Q: What is the target?

A: It is OARD1, a glycohydrolase that removes ADP-ribose from modified proteins.

Q: Its sequence is MAGSPNEDSEGSRITYVKGDLFACPKTDSLAHCISEDCRMGAGIAVLFKKKFGGVQELLSQQKKSGEVAVLKRDGRYIYYLITKKRASHKPTYENLQKSLEAMKSHCLKNGVTDLSMPRIGCGLDRLQWEHVSAMIEEVFDATDIRITVYTL

The starting minibinder is QTYEEIIAELEELEELVLEAARKHNDPSLREGGLEEVRIVARAFKNGVFDSNEEIQELIEFMREAIYALLQ

Computed backbone of the complex, before any changes:
């Protein structure tokens, strides 16, 4: 029997790692959420700013909620999912899903096979990881992209 | 402000997250909010920030965001 409809699901399976996101393999692309104004003043976003810089480069891309801004650093991509208008706003599931779809499209066009990220949208942004993780699984289901989620 | 005072402020932020999470009965806020503060605390302990003013600005940003949840 050939043609199982689930043959490709292993490529988007989420793996969880306890540890420092920035200790991920240097070949992994990275993702996290920010606002349209590119203020990186909370949580892990500050560390992305310190490590990769590029605030003006991100602003020049003029991305809106539901889109993704991208930096290329050291042969890999750093994805900035734009999920809200201002840093003080709360993201929506609709905009997160749109941003994830935009990131998936960029990954496929550019040969990204491995993504590492925090529990995006959770914490002070108040999205629920149960729902966000299900959304990530659904968006990446038909791909061979491996996703690793880092937690402390 | 001293190293120990900054650590105490980060610990206070954790307590505020727990209070906000209880108010809203929100387990993702509890787990994720604690994680956000602890990521910053770990980075501070590892010397990531260039000055105490830098970490103090971040603490104030997070405190303001958490207080908004307590309103």
């Amino acid at each position: 029997m050939a043609g199982s409809p689930n043959e490709d699901s292993e490529g988007s399976r989420i793996t969880y790692v306890k540890g420092d996101l920035f200790a991920c393999p240097k070949t992994d692309s990275l993702a996290h959420c920010i606002s349209e104004d590119c203020r990186m003043g909370a949580g892990i976003a500050v560390l992305f700013k310190k490590k990769f810089g590029g605030v003006q480069e991100l602003l020049s891309q003029q991305k809106k909620s539901g889109e993704v801004a991208v930096l290329k650093r050291d042969g890999r991509y750093i994805y900035y999912l734009i999920t809200k208008k201002r840093a003080s706003h709360k993201p929506t599931y609709e905009n997160l899903q749109k941003s994830l779809e935009a990131m998936k499209s960029h990954c496929l066009k550019n040969g990204v096979t491995d993504l590492s990220m925090p529990r995006i949208g959770c914490g002070l942004d108040r999205l629920q990881w149960e729902h966000v993780s299900a959304m990530i699984e659904e968006v990446f289901d038909a791909t061979d992209i491996r996703i690793t989620v880092y937690t402390l | 402000q001293t190293y120990e005072e900054i650590i105490a402020e980060l610990e206070e932020l954790e307590e505020l997250v727990l209070e906000a999470a209880r108010k809203h009965n929100d387990p993702s806020l509890r787990e994720g909010g604690l994680e956000e503060v602890r990521i910053v605390a770990r980075a501070f302990k590892n010397g990531v920030f260039d000055s105490n003013e830098e970490i103090q600005e971040l603490i104030e940003f997070m405190r303001e965001a958490i207080y908004a949840l307590l309103q």

Where do they meet?

A: The three-helix binder sits against two target loops, around Gly41 to Gly43 and Cys122 to Gln128, and the target helix bearing Val46 and Lys50. All structures and outcomes here are computed predictions, unverified by measurement.

Q: The starting binder is our parent sequence. Does mutating His24 to Tyr, Asp26 to Asn and Ala43 to Trp improve binding? His24 touches target Arg126, Asp26 salt-bridges that arginine and hydrogen-bonds to target Gln128, and Ala43 meets target Leu47.

A: No, a large regression is predicted. Tyr24 loses contact, Asn26 bonds only to the arginine's backbone, and Trp43 touches target Phe22 and Leu47. The missing salt bridge may contribute, though the mutations cannot be separated.

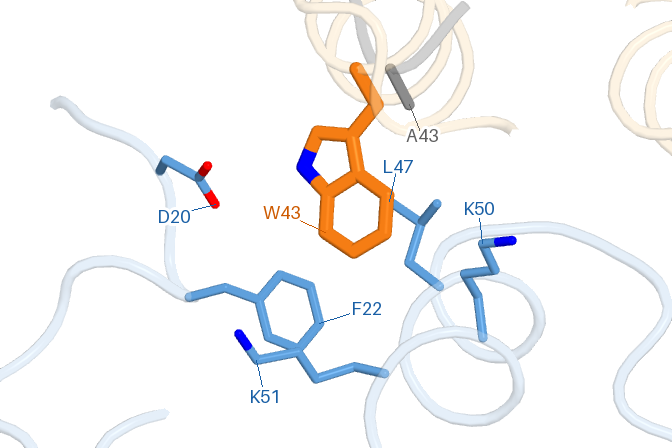
Ala43 to Trp near target Phe22 and Leu47, with the old side chain gray, the new one orange and target residues blue. The close-ups each come from a single predicted structure, whose polar contacts are dashed; the text goes by what most predictions agree on, which may be fewer bonds.

Q: Ser28 touches target Gln128 and bonds to the backbone of target Leu127, while Phe61 covers target Arg39, Gly41 and Ala42. After Ser28 to Leu and Phe61 to Lys, does the design bind more or less avidly?

A: Less avidly, the prediction suggests. Leu28 still touches Gln128 but loses the hydrogen bond, and Lys61 finds no lasting partner. A flexible, charged chain probably substitutes poorly for a flat ring.

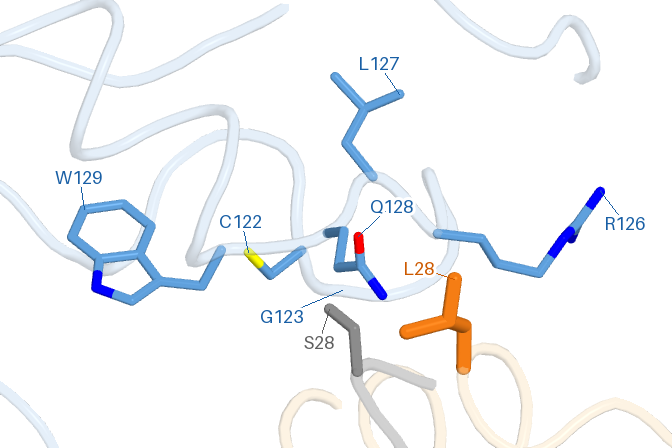
Ser28 to Leu beside target Leu127 and Gln128.

Q: Summarise the consequence of Ser28 to Thr, Glu35 to Trp and Phe49 to Arg. Ser28 holds the target's Leu127 backbone, Glu35 meets its terminal Thr151 and Leu152, and Phe49 leans on its Lys50.

A: Greatly reduced predicted binding. The design has no reliable placement on the target, so contacts cannot explain the loss.

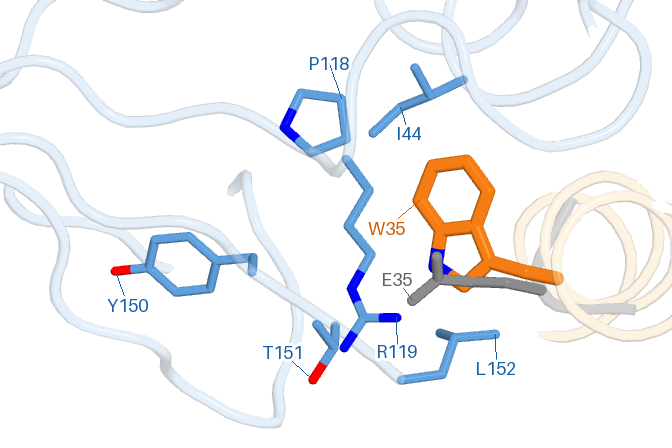
Glu35 to Trp near target Arg119, Thr151 and Leu152.

Q: In helix 2, Leu29 rests on target Leu124 and Gly32 grazes target Gly123. Is Leu29 to Lys with Gly32 to Ala an improvement?

A: No, a severe computed regression, with the docking left uncertain. Charge at a hydrophobic contact or crowding at the glycine could be responsible.

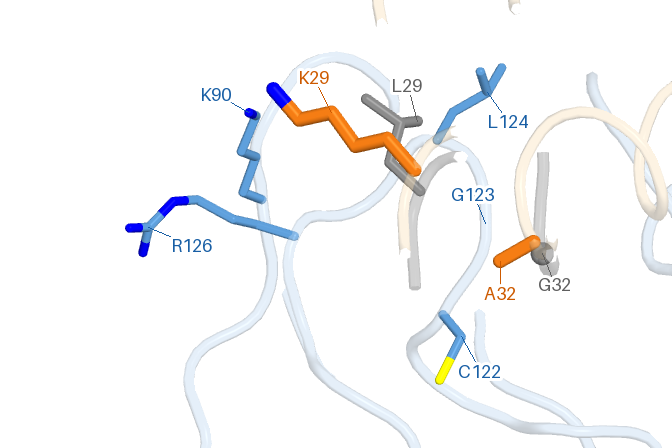
Leu29 to Lys and Gly32 to Ala near target Gly123 and Leu124.

Q: Asp26 pairs with target Arg126, and Phe61 covers the target's Gly41 loop. Is binding tighter or weaker after Asp26 to His and Phe61 to Gln?

A: Much weaker, as modelled. His26 hydrogen-bonds to target Gln128 and the Arg126 backbone but makes no salt bridge, and Gln61 retains only Gly41. These polar contacts apparently cannot replace both a charge pair and a ring.

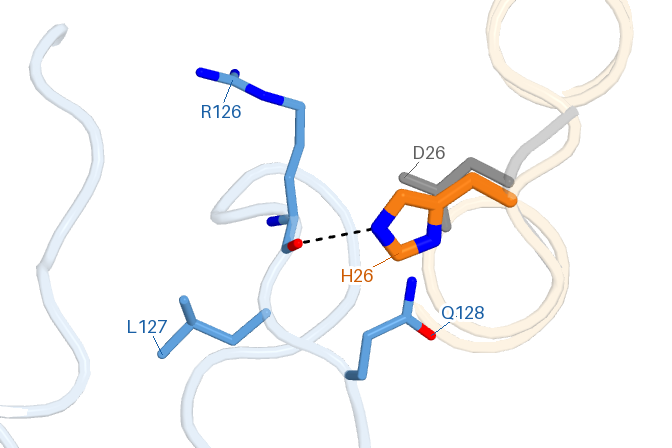
Asp26 to His beside target Arg126 and Gln128.

Q: Glu31, in helix 2, salt-bridges target Arg119. What follows from Glu31 to Arg?

A: Essentially unaltered predicted binding, so the parent sequence stays. Arg31 lies against Arg119 despite their like charges, which suggests the original bridge contributes little.

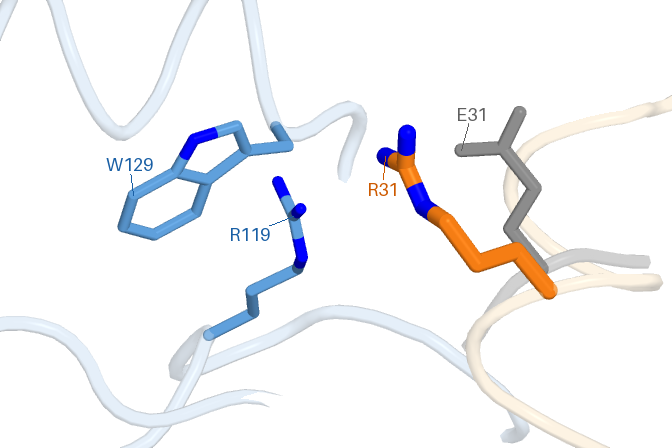
Glu31 to Arg near target Arg119 and Trp129.

Q: Do His24 to Val, Ser28 to Asp and Gly32 to Glu improve matters? The old residues meet target Arg126, Leu127 and, faintly, Gly123, respectively.

A: No, predicted binding falls sharply. Val24 keeps its contact, but Asp28 loses the backbone bond. Glu32 salt-bridges target Arg119 and presses on target Cys122 and Gly123, perhaps crowding a close approach that glycine allows.

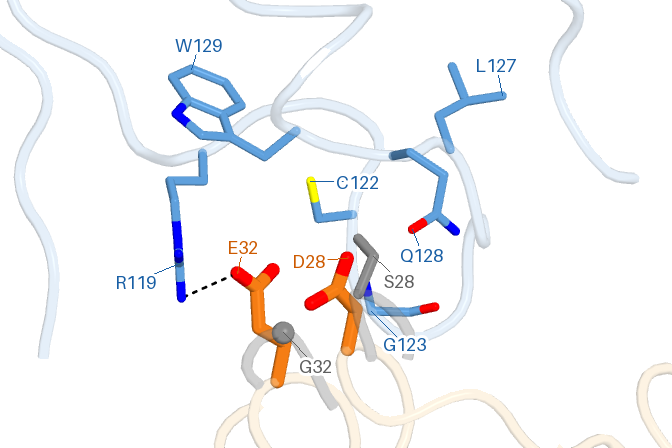
Ser28 to Asp and Gly32 to Glu near target Arg119, Gly123 and Gln128.

Q: Ser28 and Glu36 bond to the target backbone at Leu127 and Leu124, and Phe49 touches target Lys50. After Ser28 to Glu, Glu36 to Asp and Phe49 to Tyr, is binding more or less avid?

A: More avid in the prediction, and this design becomes the parent sequence. Glu28 bonds to the backbone of target Trp129, and Tyr49 meets target Val46. Asp36 keeps the Leu124 bond and adds a backbone-to-backbone bond with target Gly43. The shorter acid may seat helix 2 more snugly, but no single mutation can take the credit.

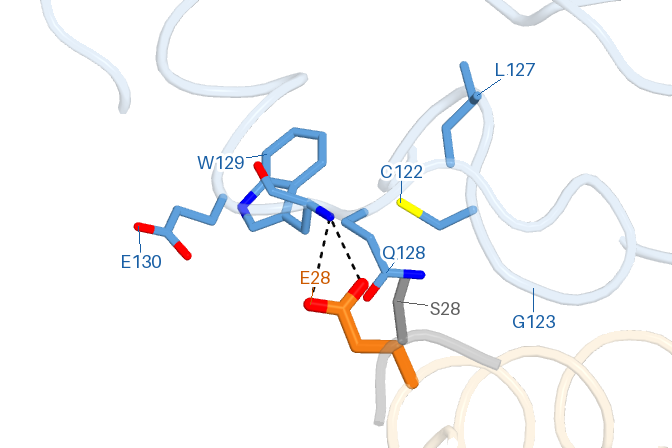
Ser28 to Glu beside target Gln128 and Trp129.

Q: Glu31 now only brushes target Arg119. Summarise the effect of Glu31 to Asp.

A: Computed binding is about the same, and the mutation is not kept. Asp31 has no persistent contact, again suggesting a peripheral position.

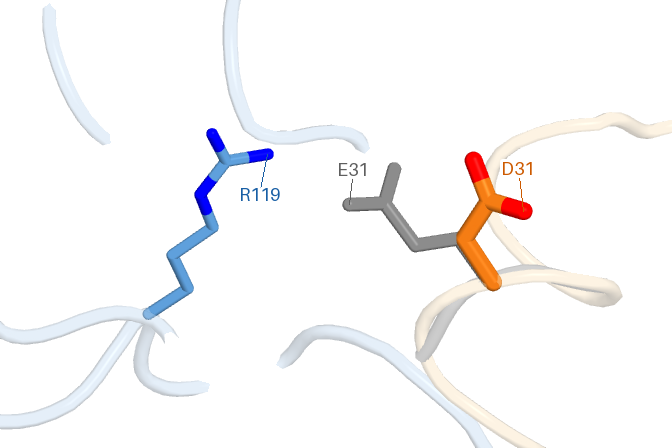
Glu31 to Asp near target Arg119.

Q: His24 and Asp26 hold target Arg126, while Glu54 in helix 3 pairs with target Lys50. Are His24 to Leu, Asp26 to Asn and Glu54 to Tyr an improvement?

A: No, a large predicted regression. No dependable arrangement emerges, though removing two acids that face positive residues is a plausible cause.

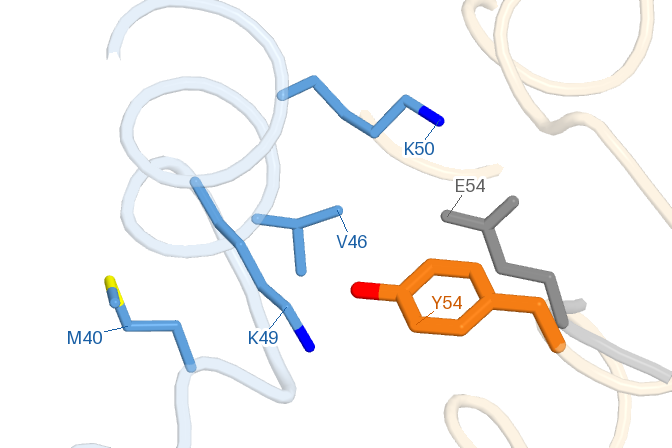
Glu54 to Tyr, laid onto the earlier design's pose, near target Lys49 and Lys50.

Q: Phe61 touches target Arg39, Gly41, Ala42 and Ala87, and Met62 shares Ala42. Does the design hold more or less tightly after Phe61 to Glu and Met62 to Gln?

A: Far less tightly, by prediction. Gln62 still meets Ala42, but Glu61 trades the ring's packing for a salt bridge with Arg39. This patch of small residues probably prefers nonpolar cover.

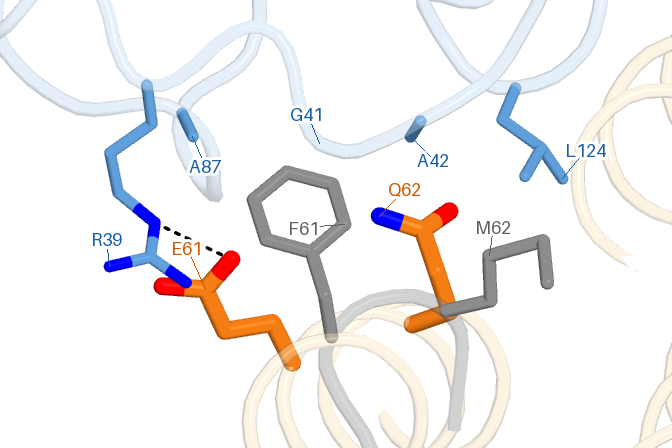
Phe61 to Glu and Met62 to Gln near target Arg39, Ala42 and Ala87.

Q: Neither Glu15 in helix 1 nor Ala65 in helix 3 consistently reaches the target. What comes of Glu15 to Arg with Ala65 to Gln?

A: Enhanced predicted binding, and both join the parent sequence. Gln65 lies against target Leu124 and hydrogen-bonds to target Asp125, while Arg15 stays out of contact. Glutamine's reach is the likelier explanation, although an indirect effect of Arg15 remains possible.

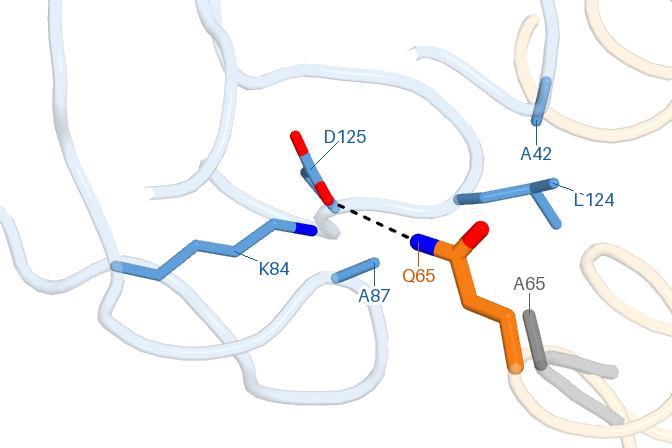
Ala65 to Gln beside target Leu124 and Asp125.

Q: Gly32 just skims target Gly123. Does Gly32 to Phe improve binding?

A: No, the model gives a steep decline. Phe32 gains contact with target Arg119 and Cys122, so lost contacts do not explain it. Helix 2 may need glycine's small size or flexibility here.

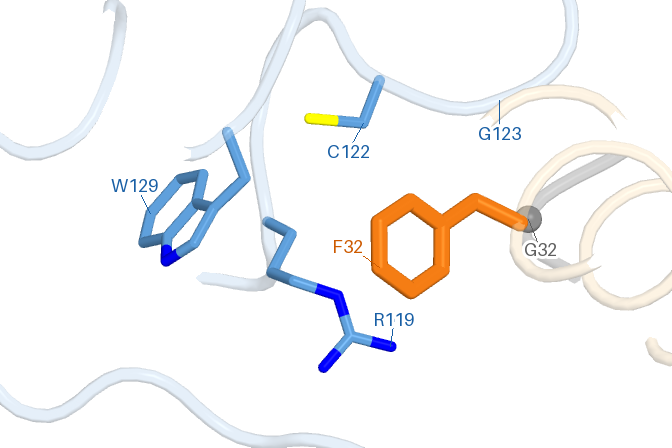
Gly32 to Phe near target Arg119, Cys122 and Gly123.

Q: Leu29 nestles against target Leu124 and Arg126. Is binding more or less avid after Leu29 to Ser?

A: It is expected to be much less avid. Ser29 keeps Arg126 but loses Leu124, and binder Gln65 loses its bond to target Asp125. This lone mutation suggests that hydrophobic packing between the two leucines matters.

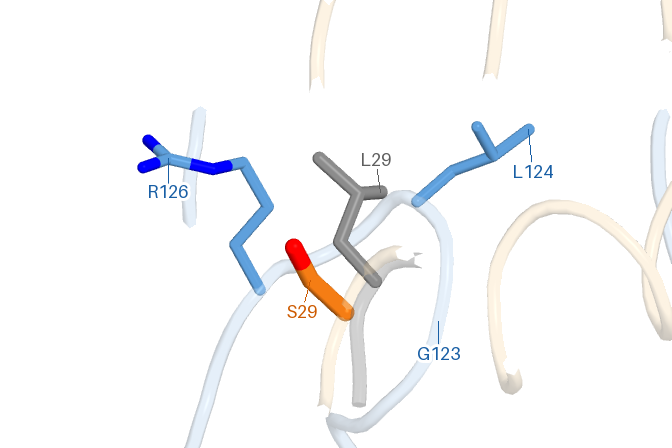
Leu29 to Ser beside target Leu124 and Arg126.

Q: Summarise Leu29 to Phe, Asp36 to Met and Leu58 to Phe. Leu29 and Asp36 share target Leu124, Asp36 also bonds to target Gly43, and Leu58 touches target Gly41 and Val46.

A: Strongly reduced binding in the model. The binder shifts, with Phe29 on target Gly123 and Leu124, Phe58 on target Ala42, and Met36 lacking the aspartate's hydrogen bonds. Extra bulk and lost polar anchoring probably spoil the fit.

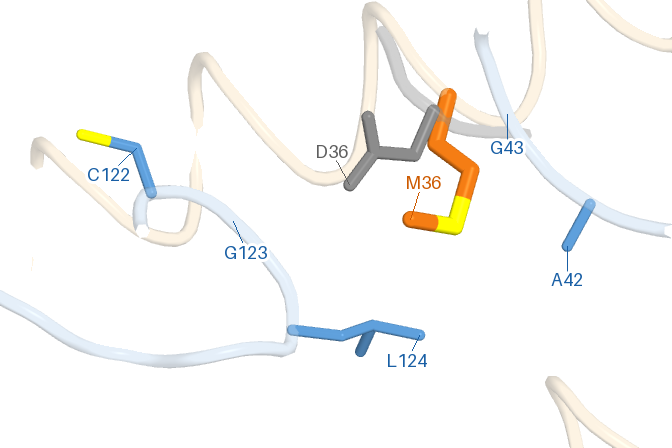
Asp36 to Met near target Gly43 and Leu124.

Q: With Leu58 resting on target Gly41 and Val46, is Leu58 to Asp an improvement?

A: Yes, a predicted improvement, and it enters the parent sequence. Asp58 keeps Gly41 and salt-bridges target Lys49, while binder Val48 gains a backbone hydrogen bond to target Lys50. An acid seems to suit this lysine-bearing edge better than leucine does.

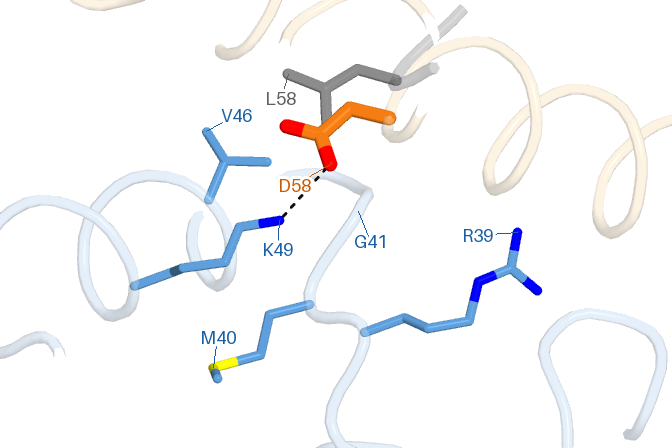
Leu58 to Asp near target Gly41, Val46 and Lys49.

Q: Glu28 now touches target Gln128, and Met62 touches target Ala42. After Glu28 to Gln and Met62 to Leu, is binding stronger or weaker?

A: Apparently neither; the prediction hardly changes, and the parent sequence stands. Gln28 hydrogen-bonds to target Gln128, Glu130 and the Trp129 backbone, and Leu62 keeps Ala42. Binder Val40 loses its packing, which may offset the new bonds.

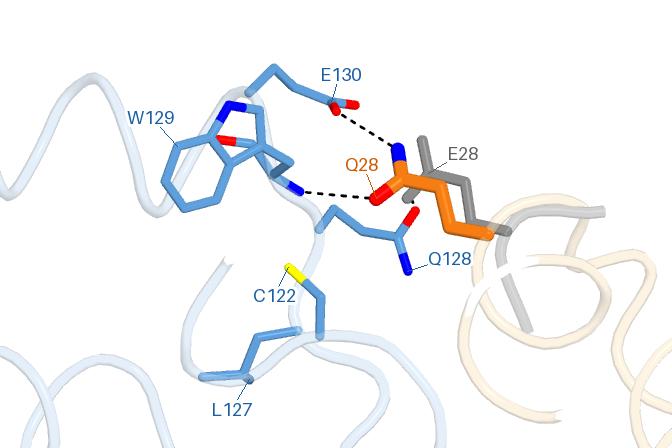
Glu28 to Gln beside target Gln128, Trp129 and Glu130.

Q: Gly33 in helix 2 grazes target Gly123 and Leu124, and Phe61 covers the patch around target Gly41. What results from Gly33 to Lys with Phe61 to Trp?

A: Greatly reduced computed binding, with no trustworthy placement. Either larger residue might overfill its space, but there are no contacts to judge by.

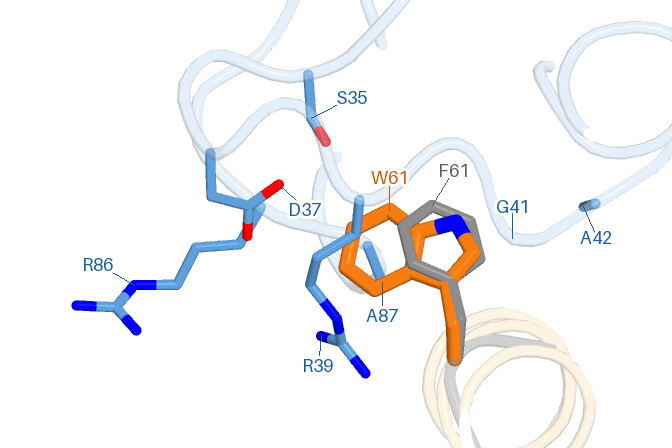
Phe61 to Trp, laid onto the earlier design's pose, near target Arg39, Gly41 and Ala87.

Q: Asp26, Asp58 and Gln65 have polar partners in target Arg126, Lys49 and Asp125, respectively. Do Asp26 to Tyr, Asp58 to His and Gln65 to Phe improve binding?

A: No, a large regression is predicted. All three rings touch the target, but both salt bridges and the Asp125 hydrogen bond vanish. Packing alone seems a poor replacement.

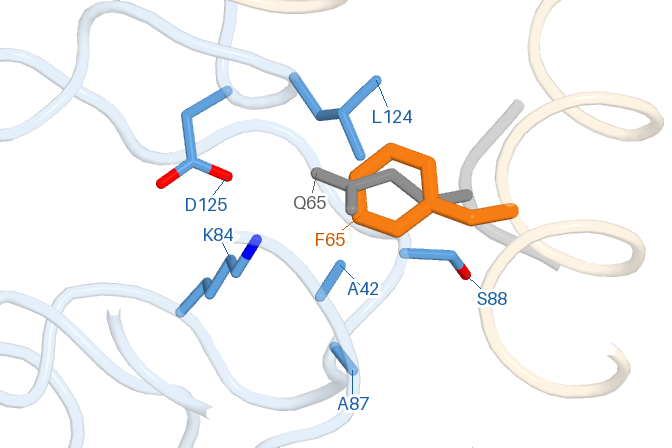
Gln65 to Phe near target Ala87, Leu124 and Asp125.

Q: Which design is best overall?

A: The one carrying Glu15 to Arg, Ser28 to Glu, Glu36 to Asp, Phe49 to Tyr, Leu58 to Asp and Ala65 to Gln, which is predicted to bind far better than the start.

Its sequence is QTYEEIIAELEELERLVLEAARKHNDPELREGGLEDVRIVARAFKNGVYDSNEEIQEDIEFMREQIYALLQ

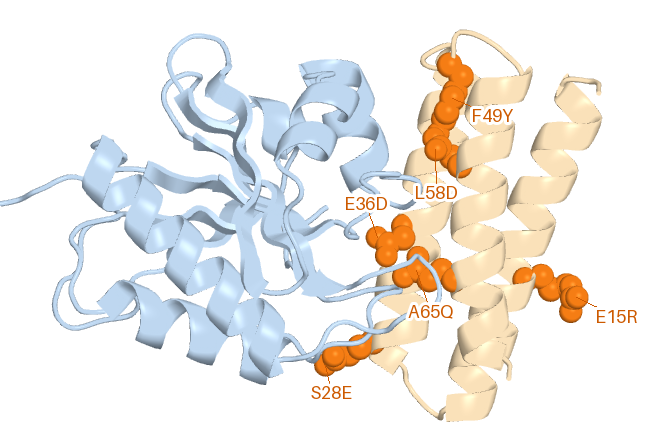
The final complex, with the target pale blue, the binder pale orange and side chains that differ from the start as orange spheres.

Q: What does this target want from a binder?

A: The predictions favor nonpolar cover at two places: binder Leu29 on target Leu124, and binder Phe61 over target Gly41 and Ala42. Between the target loops, they favor a short acid, binder Asp36, hydrogen-bonded to the backbone.

Around that core, they favor acids facing positive charges: binder Asp26 at target Arg126, binder Asp58 at target Lys49, and binder Asp50 and Glu54 at target Lys50. Glutamine at binder position 65 adds a bond to target Asp125, whereas position 31 tolerates either charge.

They disfavor enlarging binder Gly32, making binder positions 29 or 61 polar, and trading the anchoring acids for bulky neutral residues. The case is clearest for Leu29, Gly32 and Asp58, where single mutations isolate the effect; the other preferences rest on combined mutations or modelled contacts alone.